# Antibody Fv substitutions against a DUF370 protein

The target is a DUF370 domain-containing protein from Clostridia.

Target sequence: MYLHLGAETVVRTDSIVAVCDLDNASSSHITREALRAAEKAGKVVNVADDLPKSFVVCREDGKTRIYLSQLNTATLLKRAENISFD

Starting Fv, numbered sequentially along each chain: VH: QVQLQESGPGLVKPSQTLSLTCSFSGFSNSLNDLLAGWIRQPSGKGLEWLAHITSPRNKAYNPSLKSRLTISKDTSKNQVSLKITSVTAADTAVYFCAHLDIFIFYFDYWGQGTLVTVSS VL: DIQMTQSTSSLSASVGDRVTITCRASQSISKYVNWYQQKPGKAVKLLIYYASTLQSGVPSRFSGSGSGTDYTLTISSLQQEDFATYFCQQAYIDPLTFGQGTKLEIK

Modelled complex:
Amino acid sequence: MYLHLGAETVVRTDSIVAVCDLDNASSSHITREALRAAEKAGKVVNVADDLPKSFVVCREDGKTRIYLSQLNTATLLKRAENISFD
Amino acid sequence: QVQLQESGPGLVKPSQTLSLTCSFSGFSNSLNDLLAGWIRQPSGKGLEWLAHITSPRNKAYNPSLKSRLTISKDTSKNQVSLKITSVTAADTAVYFCAHLDIFIFYFDYWGQGTLVTVSS
Amino acid sequence: DIQMTQSTSSLSASVGDRVTITCRASQSISKYVNWYQQKPGKAVKLLIYYASTLQSGVPSRFSGSGSGTDYTLTISSLQQEDFATYFCQQAYIDPLTFGQGTKLEIK
Repeated sequence: MYLHLGAETVVRTDSIVAVCDLDNASSSHITREALRAAEKAGKVVNVADDLPKSFVVCREDGKTRIYLSQLNTATLLKRAENISFD
Repeated sequence: QVQLQESGPGLVKPSQTLSLTCSFSGFSNSLNDLLAGWIRQPSGKGLEWLAHITSPRNKAYNPSLKSRLTISKDTSKNQVSLKITSVTAADTAVYFCAHLDIFIFYFDYWGQGTLVTVSS
Repeated sequence: DIQMTQSTSSLSASVGDRVTITCRASQSISKYVNWYQQKPGKAVKLLIYYASTLQSGVPSRFSGSGSGTDYTLTISSLQQEDFATYFCQQAYIDPLTFGQGTKLEIK
């Protein structure tokens, strides 16, 4: 099963660790530092060129990958529910 | 404040299944929703990672023990559990549970550990 | 799998000394290394994550550095409470692996 994060980016649903809203989570100093560290290590994927609203933390093949999505967490969770019924 | 506490049988006979439970308290943030791992330490030895769980469908196991390990979580009880089947004396150790960070995968909060002895 | 090697299993040092503990990964881990302190009868304590970031509440005499395969934990002025066993751990790829530990003893 796959979740669309926007554009042509999909991830396996069983790889998803967390789906976080950037507006709420990014206000945390700890979260901003962790995201910057992951970006410097090449672990961040920009799903689209637009300003992201959410990030999706995945564990893929035993490695962390973080996707920045223009979709908010409510939209991503709704899509995840629809995939389950497909 | 975040606290973790391991609960286990203390003594287990060879060939039985070892069941461990980690109880979480002080968590109030959905980002910290029962993200946990199990680490063990035989007497006088180092730390060995056993498993971690981030969601019911996102689990990882130490490959040297993978066929004997099962990790699960029960969000209604704030618990993460580990089962180890077919135990031997080599499974005698202190067992720790620890909370797992989603970004860097470090273990920021650890329980005190529970000793499990495998003996007949 | 990534093997983490702490070449020194035990160190003797005096209060006030500068102590360096090393850890080598079997392949490059892009600073995904964490350091822990363990004392008998106490919970394991995170000191440093992502090679050099100090965990909240950890004294500033602790520092971490390194890149690629080679990483260090440094205690700039050893205190009585710092006598413990120190472990590195890689978080680059599953399975997560620990070094074998370095025991720091008073001499």

Every structure and binding outcome here comes from prediction, not measurement.

## Heavy Thr54→Leu

Heavy Thr54, in CDR-H2, rests against target strand residue Val17. The predicted consequence of Thr54→Leu is strengthened binding. Leucine keeps Val17 and also reaches target Arg59, so its longer, nonpolar side chain probably covers more of the strand surface. The substitution is carried forward.

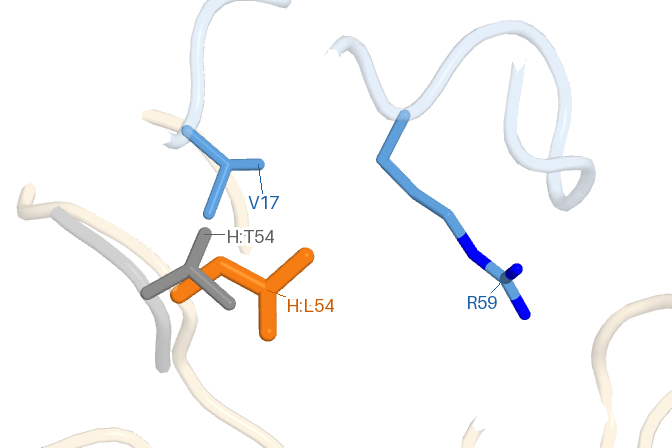
Heavy Thr54→Leu, with the old side chain gray, the new one orange, and target Val17 and Arg59 blue. Each close-up shows one of several predicted models, with close polar atoms joined by dashes; a bond that most other predictions lack is treated as absent in the text.

## Heavy Phe103→Tyr

In CDR-H3, heavy Phe103 nestles among target Ala34, Phe55, Val57 and Ile66. Should the binder carry Phe103→Tyr, its affinity is expected to hold steady. Tyrosine retains all but Ile66, and its hydroxyl apparently adds nothing in this hydrophobic patch. Phenylalanine stays.

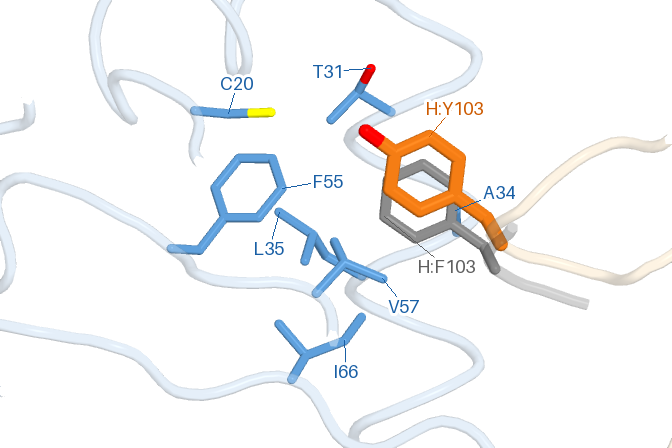
Heavy Phe103→Tyr among target residues including Ala34, Phe55, Val57 and Ile66.

## Heavy Arg57→Lys

Heavy Arg57, in CDR-H2, lies against target helix residue Asp14. The Arg57→Lys mutant's modelled grip is no tighter or looser than that of the best design so far. Lysine also meets Asp14, plausibly because it is similarly long and positive. Arginine is retained.

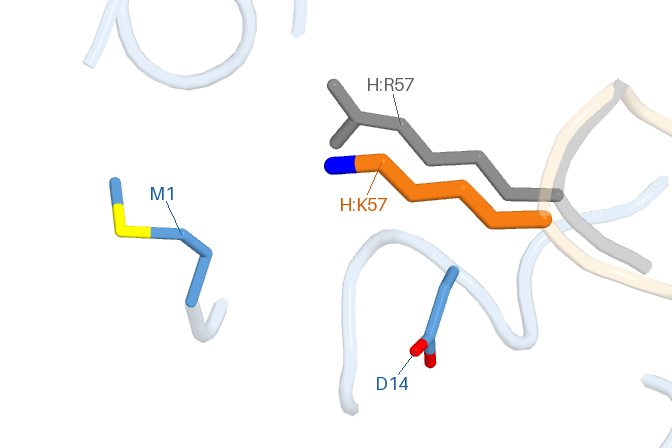
Heavy Arg57→Lys with target Met1 and Asp14.

## Heavy Ser55→Thr

Heavy Ser55, in CDR-H2, only grazes target Asp14 and Ile16. The computed result of Ser55→Thr is stronger binding. Threonine brushes target Ile16 and Val17, while heavy Asn58 loses its hydrogen bond to the target Ser15 backbone. These contacts do not explain the gain. Threonine is carried forward.

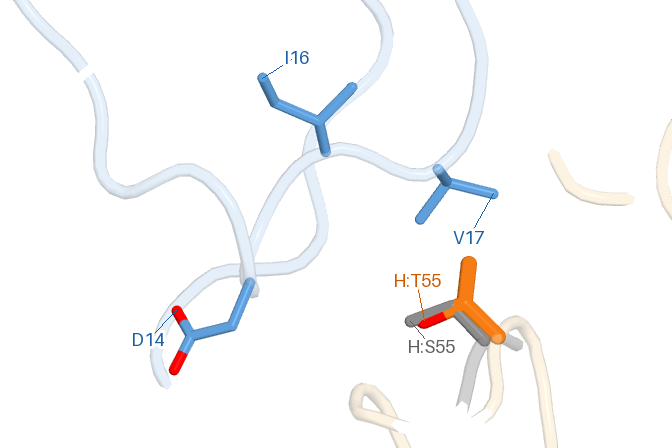
Heavy Ser55→Thr with target Asp14, Ile16 and Val17.

## Heavy Ile104→Leu

Heavy Ile104, in CDR-H3, touches target helix residue Ala34. With Ile104→Leu, predicted affinity holds steady. Leucine makes the same contact, suggesting that moving the branch point changes little here. Isoleucine stays.

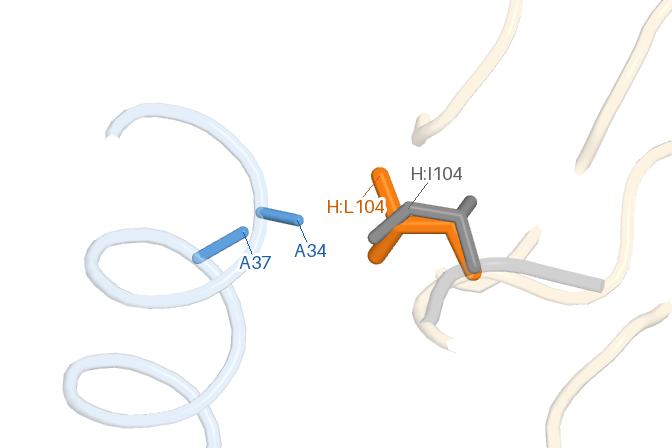
Heavy Ile104→Leu with target Ala34 and Ala37.

## Heavy Ile102→Val

Heavy Ile102, in CDR-H3, sits on target strand residues Val17 and Val57. The Ile102→Val mutant is predicted to grip about as tightly as before. Valine keeps both contacts, and its backbone hydrogen-bonds to target Thr64. Isoleucine's extra carbon seems dispensable, but the substitution is not adopted.

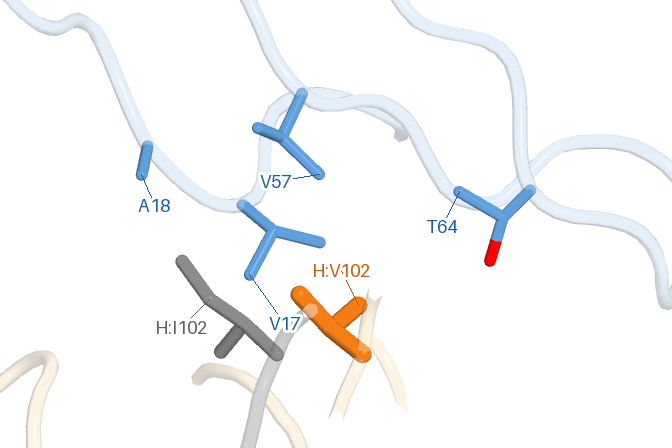
Heavy Ile102→Val with target Val17, Ala18, Val57 and Thr64.

## Light Tyr50→Ile

Light Tyr50, in CDR-L2, leans on target helix residue Ala37. The predicted consequence of Tyr50→Ile is preserved binding. Isoleucine has no consistent contact with the target, which suggests that the ring contributes little. Tyrosine remains.

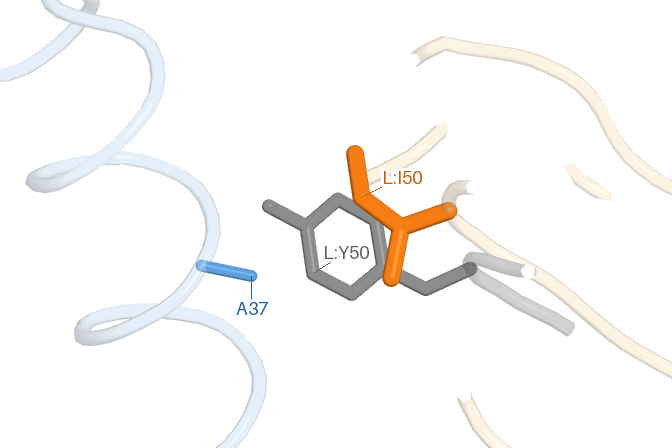
Light Tyr50→Ile with target Ala37.

## Heavy Ile104→Phe

Heavy Ile104 has target Ala34 as its one packing partner. Should the binder carry Ile104→Phe, its affinity is expected to rise. The ring spreads across target Glu33, Ala34 and Ala37, although heavy Phe103 loses target Ile66. In this pose, broader coverage of the helix may outweigh that loss. Phenylalanine is carried forward.

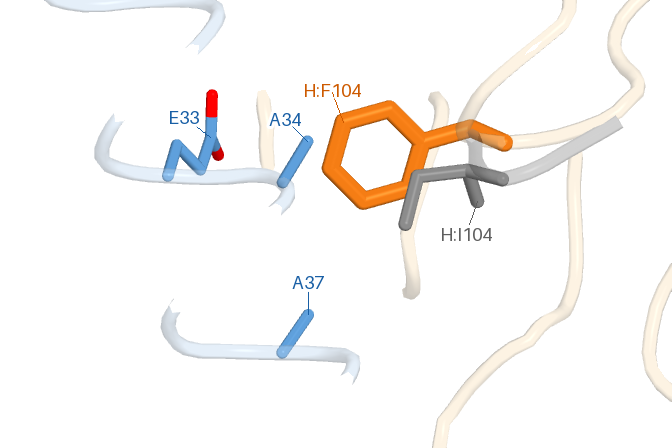
Heavy Ile104→Phe with target Glu33, Ala34 and Ala37.

## Heavy Arg57→Tyr

Heavy Arg57 now hydrogen-bonds to target Thr13 as well as touching Asp14. The Arg57→Tyr mutant's computed grip is essentially unchanged. Tyrosine keeps only the Asp14 contact, so neither the hydrogen bond nor the positive charge appears essential. Arginine stays.

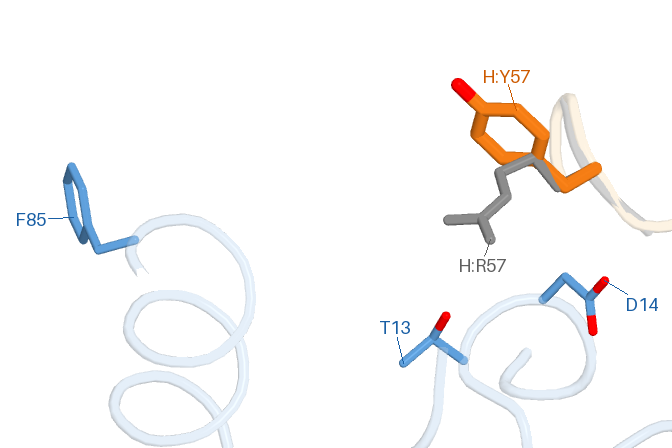
Heavy Arg57→Tyr with target Thr13, Asp14 and Phe85.

## Light Tyr92→Phe

Light Tyr92, in CDR-L3, lies against target loop residues Lys43 and Lys63 and hydrogen-bonds to the latter. The modelled effect of Tyr92→Phe is preserved binding. Without its hydroxyl, the ring contacts only Lys43, implying that its interaction with Lys63 is worth little. Tyrosine is retained.

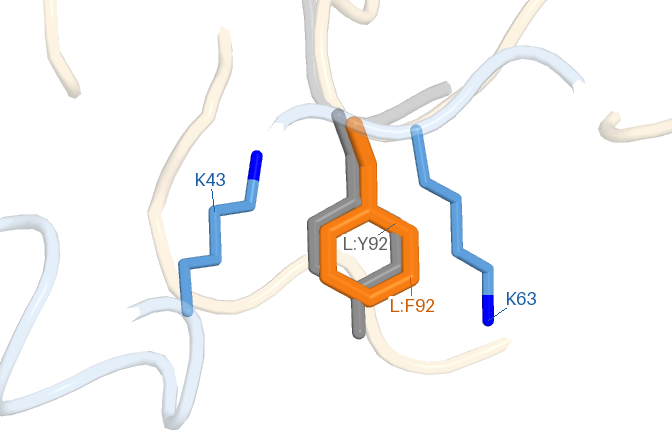
Light Tyr92→Phe with target Lys43 and Lys63.

## Heavy Thr55→Trp

Heavy Thr55 makes only glancing contact with target Ile16 and Val17. If the binder carries Thr55→Trp, its predicted affinity falls. Tryptophan contacts target Leu3, Ile16, Ala18, Val19, Leu76, Leu77 and Ala80, and forms a backbone-to-backbone hydrogen bond with Val17.

Its CDR-H2 neighbors, however, let go: heavy Leu54 loses target Arg59, heavy Arg57 loses target Asp14, and heavy Asn58 loses its hydrogen bond to the target Arg59 backbone. Accommodating the bulky indole probably costs the loop more than the new packing returns. Threonine stays.

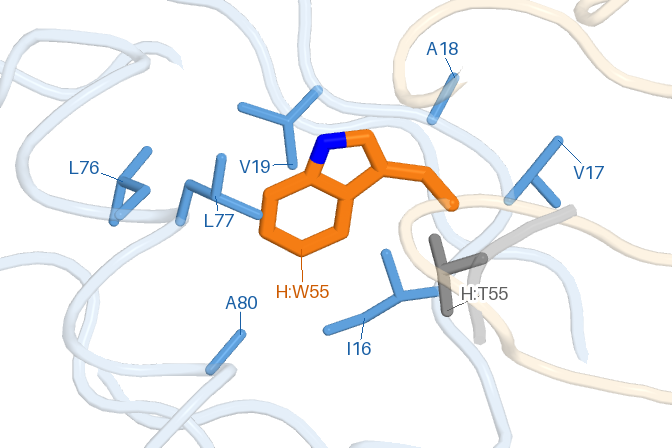
Heavy Thr55→Trp, with the old binder overlaid on the new pose, near target residues including Ile16, Val17, Leu76 and Leu77.

## Light Asp94→Leu

Light Asp94, in CDR-L3, forms a salt bridge with target Arg59. It also rests on target loop residue Gly62, and their backbones share a hydrogen bond. The Asp94→Leu mutant's predicted grip is far looser than before. No reliable pose emerges, so new contacts cannot be assigned. Leucine is similar in shape but nonpolar, making the lost salt bridge a likely cause. Aspartate stays.

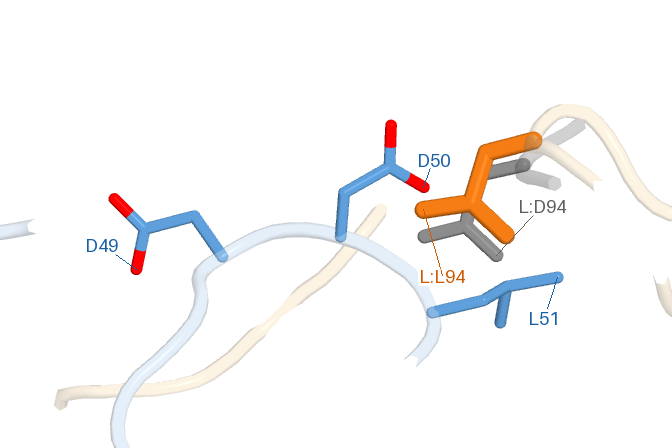
Light Asp94→Leu, with the old binder overlaid on the new pose, and target Asp49, Asp50 and Leu51.

## Light Asp94→Ser

Here a small polar residue replaces light Asp94, the partner of target Arg59 and Gly62. The computed consequence of Asp94→Ser is greatly weakened binding. The binder's placement is again uncertain. Polarity alone seems insufficient, presumably because a hydroxyl cannot match a carboxylate's attraction to arginine. Aspartate is retained.

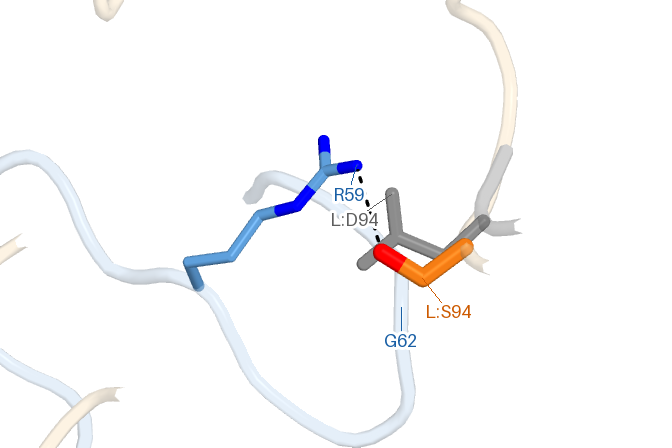
Light Asp94→Ser with target Arg59 and Gly62.

## Light Tyr50→Trp

Light Tyr50 still touches target Ala37 in the best design so far. Should the binder carry Tyr50→Trp, its affinity is expected to stay level. Tryptophan keeps Ala37, while light Tyr92 loses its hydrogen bond to target Lys63. Since isoleucine is also tolerated, position 50 looks peripheral. Tyrosine remains.

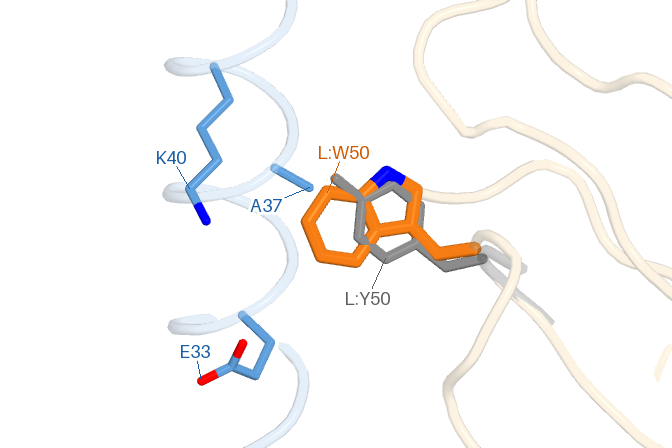
Light Tyr50→Trp with target Glu33, Ala37 and Lys40.

## Light Tyr32→Asn

Light Tyr32, in CDR-L1, rests against target Lys43. The Tyr32→Asn mutant's modelled grip is tighter than before. Asparagine hydrogen-bonds to Lys43, and the binder shifts on the target.

Heavy Ile102 gains a backbone hydrogen bond to target Thr64, and heavy Phe103 trades target Phe55 for Ala38 and Ile66. Heavy Phe104 leaves target Ala34, and light Tyr50 leaves target Ala37. A small amide suits lysine's charged tip, but the benefit could come from that bond, the repositioning or both. Asparagine is carried forward.

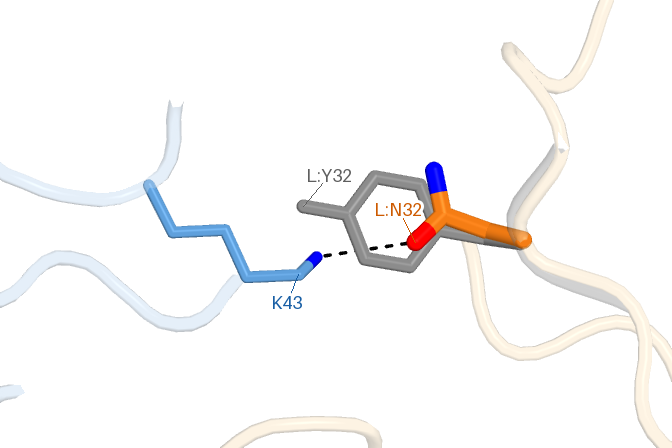
Light Tyr32→Asn and target Lys43, with the old binder overlaid on the new pose.

## Heavy Leu35→Tyr

Heavy Leu35, in CDR-H1, scarcely reaches target Val17. The predicted result of Leu35→Tyr is preserved binding. Tyrosine presses against Val17 and hydrogen-bonds to its backbone. Meanwhile, heavy Phe103 exchanges target Ala38 for Phe55 and Val57, and heavy Ile102 loses its bond to target Thr64. The gains and losses may cancel. Leucine stays.

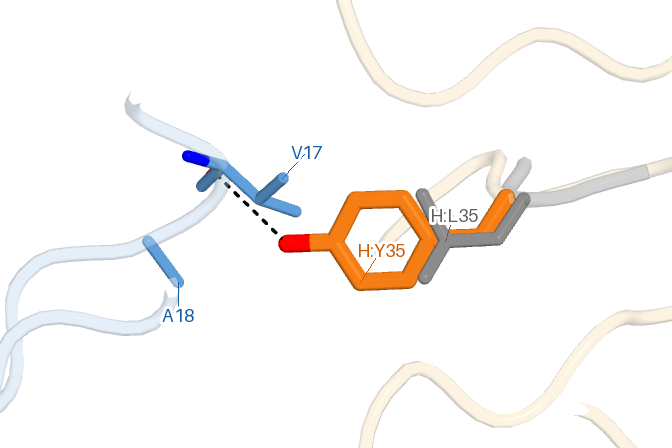
Heavy Leu35→Tyr with target Val17 and Ala18.

## Light Asp94→Thr

In the shifted pose, light Asp94 still pairs with target Arg59 and hydrogen-bonds to Gly62. With Asp94→Thr, computed affinity falls sharply. The complex cannot be modelled with confidence. Threonine, like leucine and serine, is uncharged, which again points to the salt bridge. Aspartate remains.

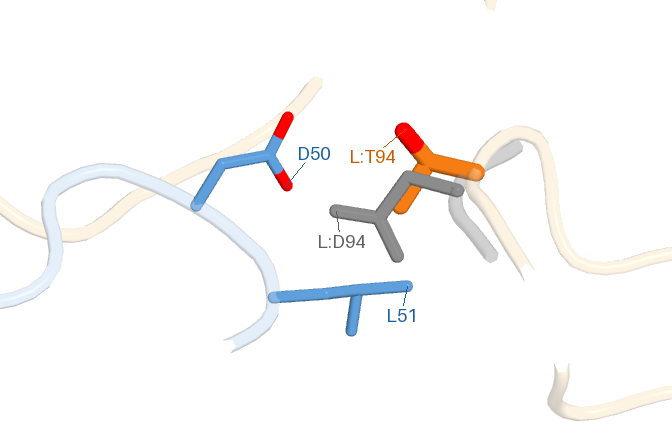
Light Asp94→Thr, with the old binder overlaid on the new pose, and target Asp50 and Leu51.

## Heavy Phe104→Leu

Heavy Phe104 now covers target Ala37, Ala38, Ala41 and Lys43. The Phe104→Leu mutant's predicted grip is no tighter or looser than before. Leucine keeps only Lys43, while heavy Phe103 regains target Phe55. That recovery may compensate, so the advantage of a ring at position 104 seems to depend on the pose and its neighbors. Phenylalanine stays.

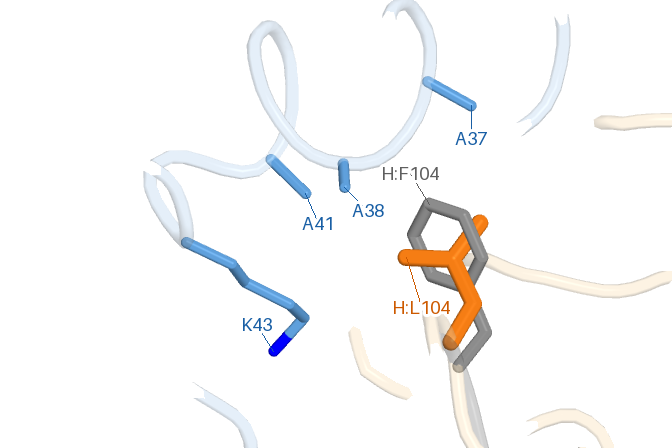
Heavy Phe104→Leu with target Ala37, Ala38, Ala41 and Lys43.

## Heavy Thr54→Leu, Ser55→Thr and Ile104→Phe with light Tyr32→Asn

The best design overall combines these four substitutions. It is predicted to bind far better than the starting Fv, and its interface is modelled with confidence.

Its sequence: VH: QVQLQESGPGLVKPSQTLSLTCSFSGFSNSLNDLLAGWIRQPSGKGLEWLAHILTPRNKAYNPSLKSRLTISKDTSKNQVSLKITSVTAADTAVYFCAHLDIFFFYFDYWGQGTLVTVSS VL: DIQMTQSTSSLSASVGDRVTITCRASQSISKNVNWYQQKPGKAVKLLIYYASTLQSGVPSRFSGSGSGTDYTLTISSLQQEDFATYFCQQAYIDPLTFGQGTKLEIK

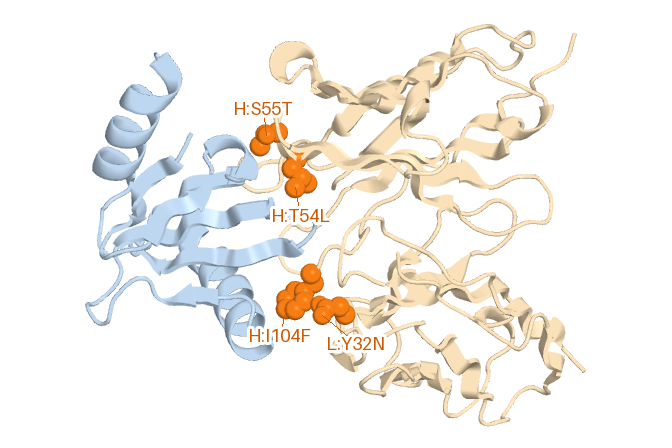
The whole complex, with the target pale blue, the binder pale orange, and side chains that differ from the start as orange spheres.

## What this target wants from a binder

The predictions most clearly favor aspartate at light 94, where it pairs with target Arg59 beside the Gly62 loop. Heavy Leu54, Asn58 and Phe105 also contact that arginine, making it a likely anchor for the interface.

They also favor hydrophobic coverage of the target's strands and alanine-rich helix: leucine at heavy 54, isoleucine or valine at heavy 102, and phenylalanine or tyrosine at heavy 103, where only aromatics are compared. Phenylalanine suits heavy 104, although leucine matches it once light Asn32 is present. Compact polar residues do best at two positions, threonine at heavy 55 and asparagine at light 32, the latter facing target Lys43. Heavy 35 and 57 and light 50 and 92 tolerate the alternatives tried.

The predictions argue against an uncharged residue at light 94, and against tryptophan at heavy 55, whose new contacts appear to come at its neighbors' expense.